# Mutating an antibody Fv against Thalassospira RecA

On recombinase RecA from Thalassospira, this antibody Fv covers a patch of loops and short strands where acidic side chains lie beside small, mostly nonpolar ones.

Target: MKNYIQAGSSLLFVNATGATIASGSPVVVGSQIGVAAVDIADGESGTVQMCDVFSLPKSAGSAIVQGDAVIFDVAASAFVPSSEAPAEGDIVGACTAWEAAESAATSVVVKINTGVGTVTPA

Starting Fv: VH: QVQLVQSGAEVKKPGASVKVSCKASGYSFTRYYMNWVRQAPGQGLEWMGDINAKDGDTQYDKKFQGRVTMTRDTSISTAYMELSRLRSDDTAVYYCARSRPLFPGYHYMSVWGQGTTVTVSS VL: DIQMTQSPSFLSASVGDRVTITCRASQGISYGLAWYQQKPEKAPKRLIYAASTLDSGVPSRFSGSGSGTEFTLTISSLQPEDFATYYCQQQFSSPWTFGQGTKLEIK

The two are predicted to dock like this:
């Protein structure tokens, strides 16, 4: 096939955020959430994982049930339950909780990009 | 719909204080920063400071340090800016504007209040 | 503090013209730049954030470009409602400084 490019599990991401992206960190890619495979310095390119299951940051204060369509809080760089009201820039509908997480937990196991995702408008 | 409604015009004498309110509606107040920006007649925009509506943390431009106090009341979704020891060159329109990081490290103001005219004259 | 310098400070143009306003930062700010439009006696309105991302509801004739220290706002075909003052603002490092403004007037 002349139009095949690659398997769709990762992409090359150009970091233009102004800061280094640490390996294992969530990364906003349009309406999707990736996970940095390596440290990516500002102005550099690096591999970002676009599928599979990861332990990622969670905001404390609300429990997440298994299967929840978690919201990525872009300001906190952390997931919150779908019951939270999204704010400008938050990614809604892209990721699913793979395991439950208690209210006080600061991480959650998430399958990334199980949905298309929507960036919350102003 | 997102709205920021400010208190009405004020006329003050030099040496007095003014407290401007900014009532927010249509969004989750504690998920955003509130900024205060002023504009003297015929002049450009000047950032004064901001407050994190969630925890009340403030930062002020050094020009206003010691004269400005920014607060908020989360129960009525209202931010306040108080400027003390007023001088004639404090005559300006004072705006509130909400902001949120849309990417790590970047805070863009998205919605502005209508402005409050403060006139300082003898 | 990061200084933002706009040029020109004043621009006279006709409906249908293509206009370009530039903004220069005193140090690198990556993509941390927004553009605002302000009409007389009105609050500023955000047009563009992250240097090039058009805010919702903003006409496609507006575009932004640049990164680092040099940024451009372009209006591809001026309309009567576009005559206003335009400001850039950096939000890379507090204090979140504005450019001095560019007043765009009808010729």
């Amino acid at each position: 096939m002349k139009n095949y490019i690659q398997a769709g599990s990762s992409l090359l991401f150009v970091n233009a955020t102004g800061a280094t992206i640490a390996s294992g960190s969530p990364v906003v890619v349009g309406s999707q959430i990736g996970v940095a495979a390596v440290d990516i310095a500002d102005g550099e390119s690096g591999t970002v994982q676009m599928c599979d299951v990861f332990s990622l940051p969670k905001s404390a204060g609300s429990a997440i049930v298994q299967g929840d369509a978690v919201i990525f809080d872009v300001a906190a760089s952390a997931f919150v339950p779908s019951s939270e009201a999204p704010a400008e820039g938050d990614i809604v509908g892209a990721c699913t909780a793979w395991e439950a997480a208690e209210s006080a937990a600061t991480s959650v196991v998430v399958k990334i990009n199980t949905g298309v995702g929507t960036v919350t408008p102003a | 719909q997102v709205q920021l409604v400010q208190s009405g015009a004020e006329v003050k004498k030099p040496g007095a204080s003014v407290k401007v309110s900014c009532k927010a509606s249509g969004y989750s107040f504690t998920r955003y920063y509130m900024n205060w920006v002023r504009q003297a007649p015929g002049q450009g925009l000047e950032w004064m400071g901001d407050i994190n509506a969630k925890d009340g943390d403030t930062q002020y431009d050094k020009k206003f340090q010691g004269r400005v106090t920014m607060t908020r009341d989360t129960s009525i979704s209202t931010a306040y800016m108080e400027l003390s020891r007023l001088r004639s060159d404090d005559t300006a329109v004072y705006y509130c504007a909400r902001s949120r990081p849309l990417f790590p490290g970047y805070h863009y103001m998205s919605v502005w209040g209508q402005g409050t005219t403060v006139t300082v004259s003898s | 503090d990061i200084q933002m310098t706009q040029s020109p400070s004043f621009l006279s143009a006709s409906v249908g013209d293509r206009v370009t306003i530039t903004c220069r930062a005193s140090q690198g700010i990556s993509y941390g730049l927004a553009w605002y439009q302000q009409k007389p006696e009105k609050a500023p309105k955000r047009l563009i954030y992250a240097a090039s991302t058009l805010d919702s509801g903003v006409p496609s004739r507006f575009s932004g470009s640049g990164s680092g220290t040099e940024f451009t706002l372009t209006i591809s075909s001026l309309q009567p409602e576009d005559f206003a003052t335009y400001y850039c603002q950096q939000q890379f490092s507090s204090p979140w400084t504005f450019g001095q403004g560019t007043k765009l007037e009808i010729k």

All structures and binding effects here are predicted by computation, and none is measured. Antibody residues carry VH or VL and are numbered sequentially along each chain; unprefixed residues are the target's. Each mutant is compared with the parent sequence, the best design so far.

## VH R31L and Y106H

Q: What do leucine in CDR-H1 and histidine in CDR-H3 do?

A: With VH R31L and Y106H, the mutant ranks lower. VH Arg31 forms salt bridges with Asp73 and Asp90, while VH Tyr106 hydrogen-bonds to the Ala16 and Thr17 backbone. The mutant has no reliable pose, and either mutation could be responsible.

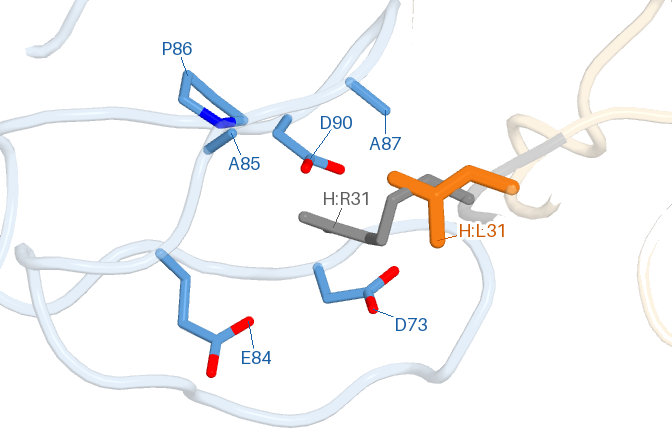
VH R31L near Asp73 and Asp90, with the old side chain gray, the new one orange and target residues blue. These views use one predicted model apiece and draw its polar contacts as dashes; the text follows the consensus of the predictions, so the two can differ.

## VH R31G, L102W and S110N

Q: How does glycine fare alongside two larger CDR-H3 residues?

A: VH R31G, L102W and S110N rank far lower. Glycine cannot form salt bridges, and the other mutations alter two partners of Glu88: VH Leu102 packs against it and VH Ser110 hydrogen-bonds to it. The new contacts are uncertain.

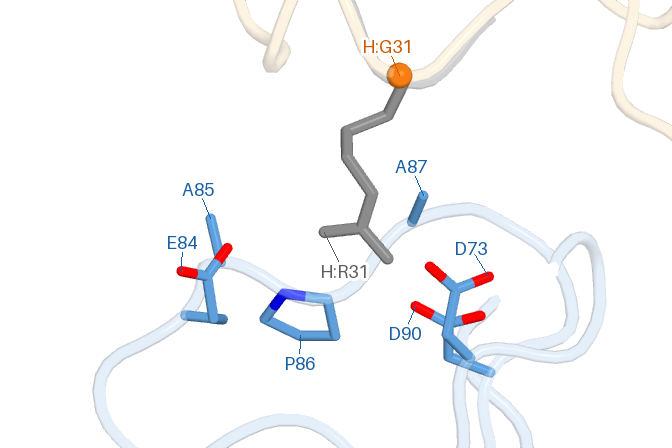
VH R31G, overlaid on the parent's pose near Asp73 and Asp90.

## VH R31K and VL F92L

Q: What about lysine, paired with leucine in CDR-L3?

A: VH R31K with VL F92L ranks higher and becomes the parent sequence. VH Lys31 pairs with Glu84 instead of Asp73 and Asp90, keeping the contacts with Ala87 and the Ala85 backbone. VL Leu92 rests against Gly18, which phenylalanine only grazes, and VH Phe103 gains packing on Thr17. Neither mutation can be credited alone.

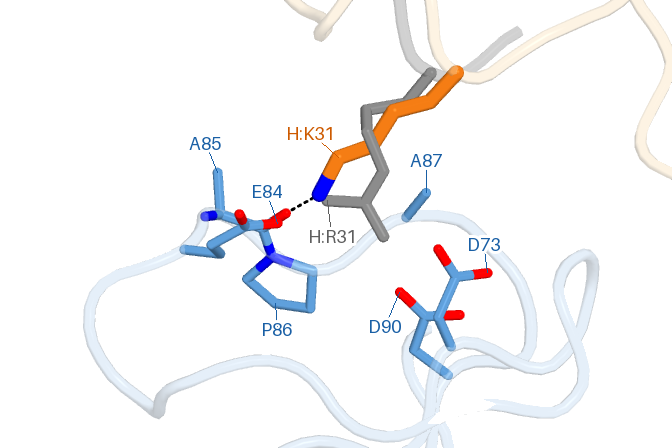
VH R31K with Asp73, Glu84 and Asp90.

## VH P104V, VH S110L and VL S30D

Q: Can a proline and two serines be exchanged?

A: Together, VH P104V, VH S110L and VL S30D rank far lower, with no dependable pose. VH Pro104 only brushes the target, but VH Ser110 hydrogen-bonds to Glu88 and VL Ser30 to Asp42. Leucine cannot make that bond, and aspartate may repel Asp42.

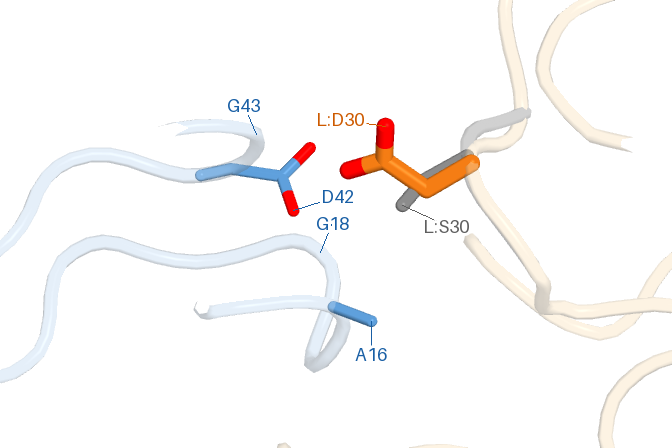
VL S30D, overlaid on the parent's pose near Ala16 and Asp42.

## VH Y32M

Q: Can methionine replace a CDR-H1 tyrosine?

A: VH Y32M alone ranks far lower. VH Tyr32 lies against Ala87 and Glu88 and hydrogen-bonds to the Glu88 backbone. The mutant cannot be placed confidently, but losing both the flat ring and the hydroxyl is a plausible cause.

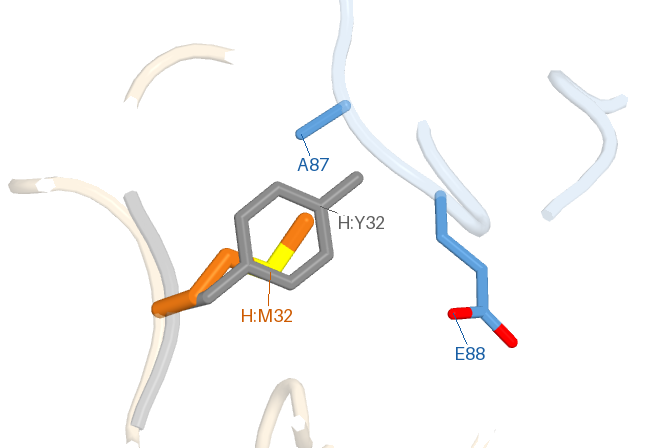
VH Y32M, overlaid on the parent's pose beside Ala87 and Glu88.

## VH F103L and S110T

Q: How do two conservative CDR-H3 mutations fare?

A: The VH F103L and S110T mutant ranks lower. VH Leu103 loses the ring's contact with Thr17, and VH Thr110 touches Glu88 without serine's hydrogen bond. Either loss may matter.

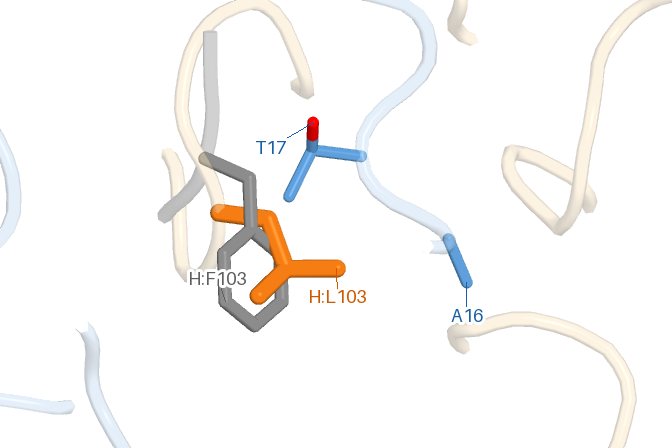
VH F103L beside Ala16 and Thr17.

## VL L92D

Q: What does a negative charge do in CDR-L3?

A: VL L92D ranks about level and is not kept. Packing on Gly18 gives way to a like charge near Asp42, while VH Pro104 gains contact with Thr17, perhaps compensating.

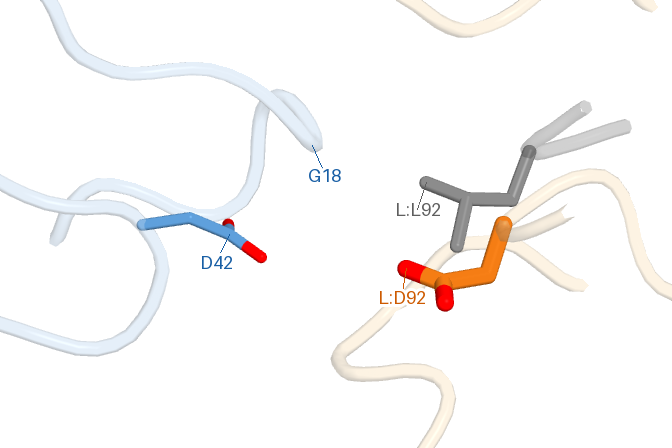
VL L92D with Gly18 and Asp42.

## VL D55G

Q: Does this CDR-L2 side chain matter?

A: VL D55G leaves the ranking essentially unchanged, so the parent sequence stays. VL Asp55 only skims Ala122, and glycine makes no lasting contact, suggesting there is little to lose.

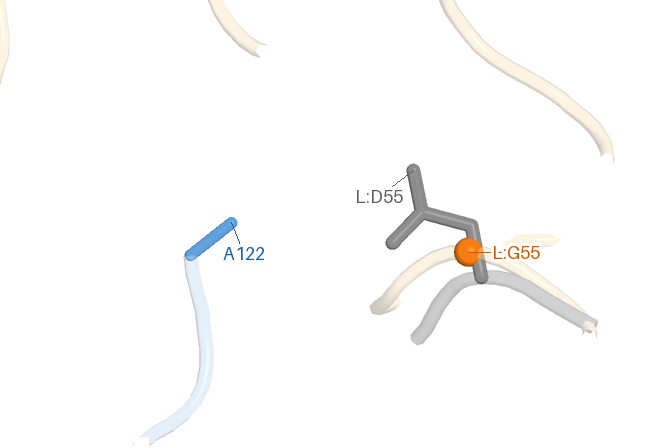
VL D55G near Ala122.

## VH Y32F, R100K and S110Y

Q: What happens when three neighbours of Glu88 change?

A: VH Y32F, R100K and S110Y rank far lower. VH Arg100 bridges Asp73 and Asp90 and hydrogen-bonds to the Glu88 backbone, a network lysine may not reproduce. Phenylalanine lacks the VH Tyr32 hydroxyl, and VH Tyr110 could crowd Glu88. Without a trustworthy pose, these remain inferences.

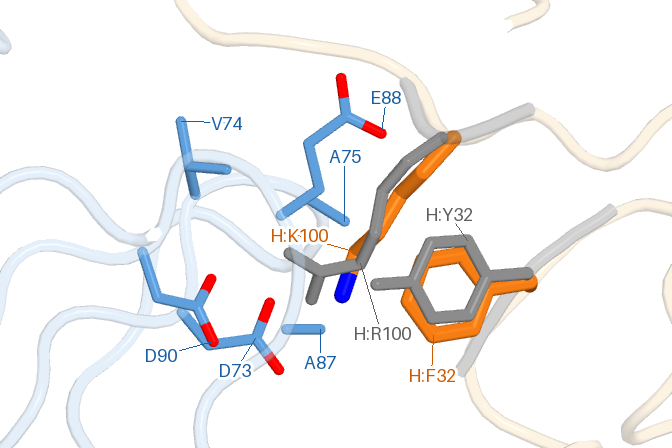
VH R100K and Y32F, overlaid on the parent's pose near Asp73, Glu88 and Asp90.

## VL L92R

Q: What does a positive charge do in CDR-L3?

A: VL L92R roughly ties with the parent sequence and is not kept. Arginine retains the Gly18 packing and adds a salt bridge to Asp42, while VH Pro104 meets Thr17. These extra contacts do not explain the tie.

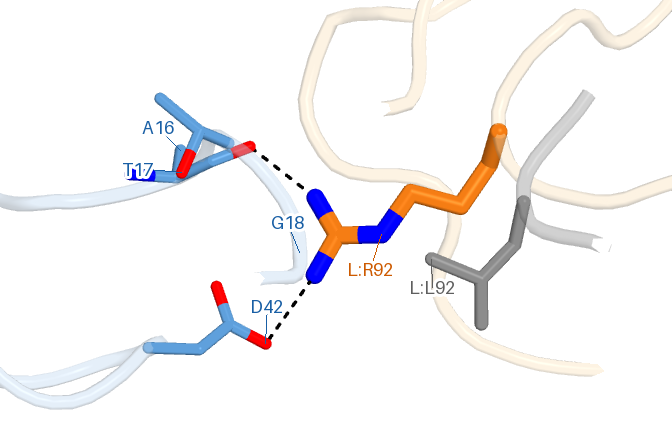
VL L92R with Gly18 and Asp42.

## VH F103W

Q: How does a larger ring fare in CDR-H3?

A: VH F103W ranks higher and joins the parent sequence. Phenylalanine packs only on Thr17, whereas tryptophan also reaches Val27, Val28 and Val74, probably burying more nonpolar surface. Elsewhere, VH Arg98 gains a salt bridge to Glu88 and VH Pro104 settles against Thr17.

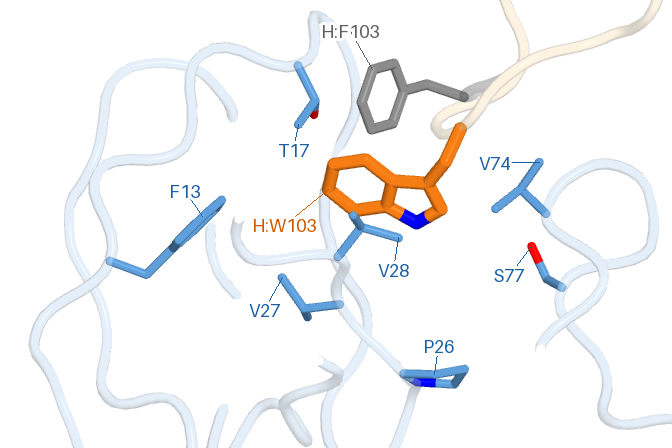
VH F103W with Thr17, Val27, Val28 and Val74.

## VH R98H

Q: Can histidine replace arginine at the base of CDR-H3?

A: The ranking is lower with VH R98H. Shorter and mostly neutral, histidine makes no stable target contact, so the lost Glu88 salt bridge is a likely cause.

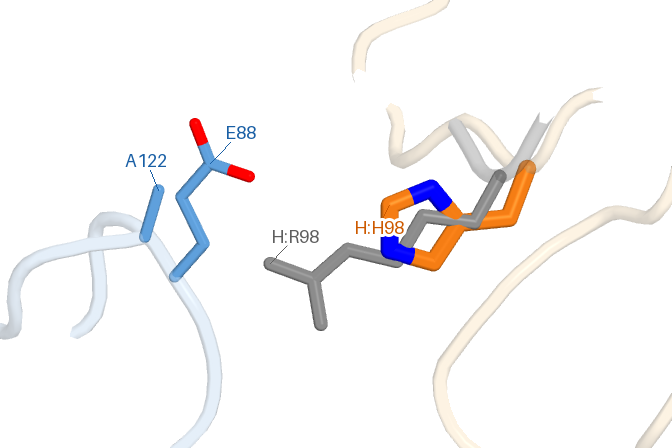
VH R98H near Glu88 and Ala122.

## VH K31V, Y32W and Y106H

Q: What if a lysine and two tyrosines change together?

A: VH K31V, Y32W and Y106H rank far lower, and the pose is uncertain. Valine cannot pair with Glu84, tryptophan may fit poorly against Ala87 and Glu88, and histidine may lose the hold on Thr17.

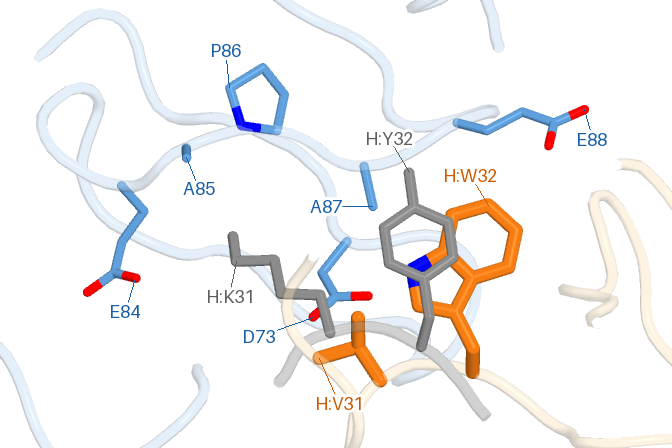
VH Y32W and K31V near Glu84, Ala87 and Glu88.

## VH N52D, VH Y106F and VL Q91G

Q: What follows from removing a hydroxyl and changing two noncontact residues?

A: VH N52D, VH Y106F and VL Q91G rank far higher, and all carry forward. VH Phe106 only brushes Thr17, losing tyrosine's backbone hydrogen bond. Neither VH Asp52 in CDR-H2 nor VL Gly91 in CDR-L3 steadily touches the target, and the VH Arg98 salt bridge disappears. The contacts do not explain this gain.

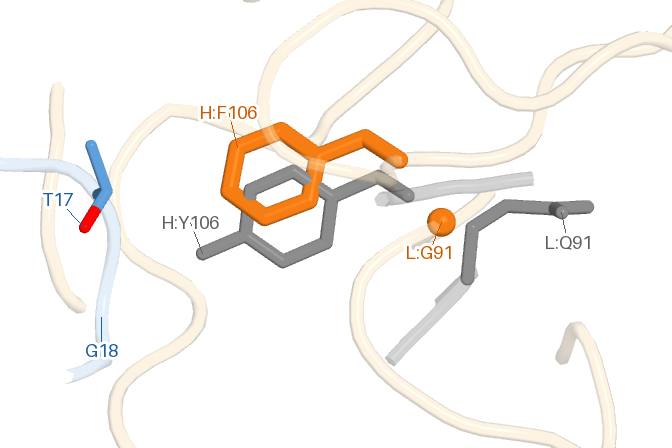
VH Y106F and VL Q91G near Thr17 and Gly18.

## VH W103K

Q: Can lysine stand in for the CDR-H3 tryptophan?

A: VH W103K ranks far lower. Tryptophan covers Thr17, Val27 and Val28, while lysine merely grazes Val74. A flexible, charged side chain seems poorly suited to this largely nonpolar patch.

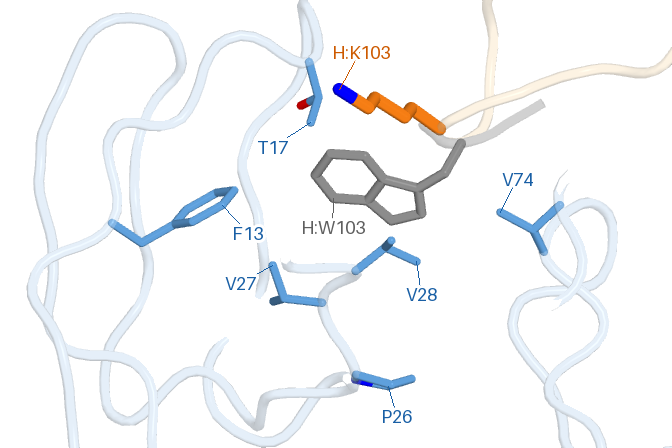
VH W103K with Thr17, Val27, Val28 and Val74.

## The resulting Fv and what the target wants

The best design carries VH R31K, N52D, F103W and Y106F with VL Q91G and F92L. It ranks far higher than the start, and its interface is confidently predicted.

Final Fv: VH: QVQLVQSGAEVKKPGASVKVSCKASGYSFTKYYMNWVRQAPGQGLEWMGDIDAKDGDTQYDKKFQGRVTMTRDTSISTAYMELSRLRSDDTAVYYCARSRPLWPGFHYMSVWGQGTTVTVSS VL: DIQMTQSPSFLSASVGDRVTITCRASQGISYGLAWYQQKPEKAPKRLIYAASTLDSGVPSRFSGSGSGTEFTLTISSLQPEDFATYYCQQGLSSPWTFGQGTKLEIK

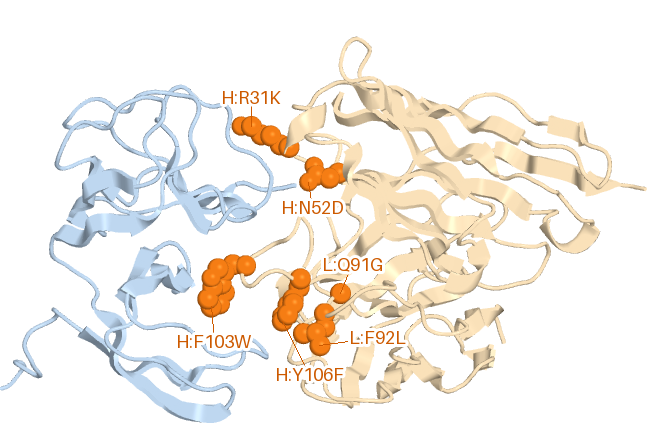
The final complex, with the target pale blue, the binder pale orange and side chains that differ from the start as orange spheres.

The predictions favor positive charges facing the target's acids: VH Lys31 at Glu84, VH Arg100 at Asp73 and Asp90, and framework VL Arg46 at Glu88. Around Glu88 they also favor the ring and hydroxyl of VH Tyr32, nonpolar VH Leu102 and small, hydrogen-bonding VH Ser110, although the latter two change only alongside other mutations. The patch at Thr17, Val27 and Val28 suits a large aromatic, VH Trp103, while VL Ser30 and VL Tyr31 hold the neighbouring Ala16.

VL positions 55 and 92 appear tolerant. For predicted binding, avoid methionine at VH 32, histidine at VH 98 and lysine at VH 103. Be wary too of neutralizing VH 31 or enlarging VH 110, since every combination that does so ranks lower.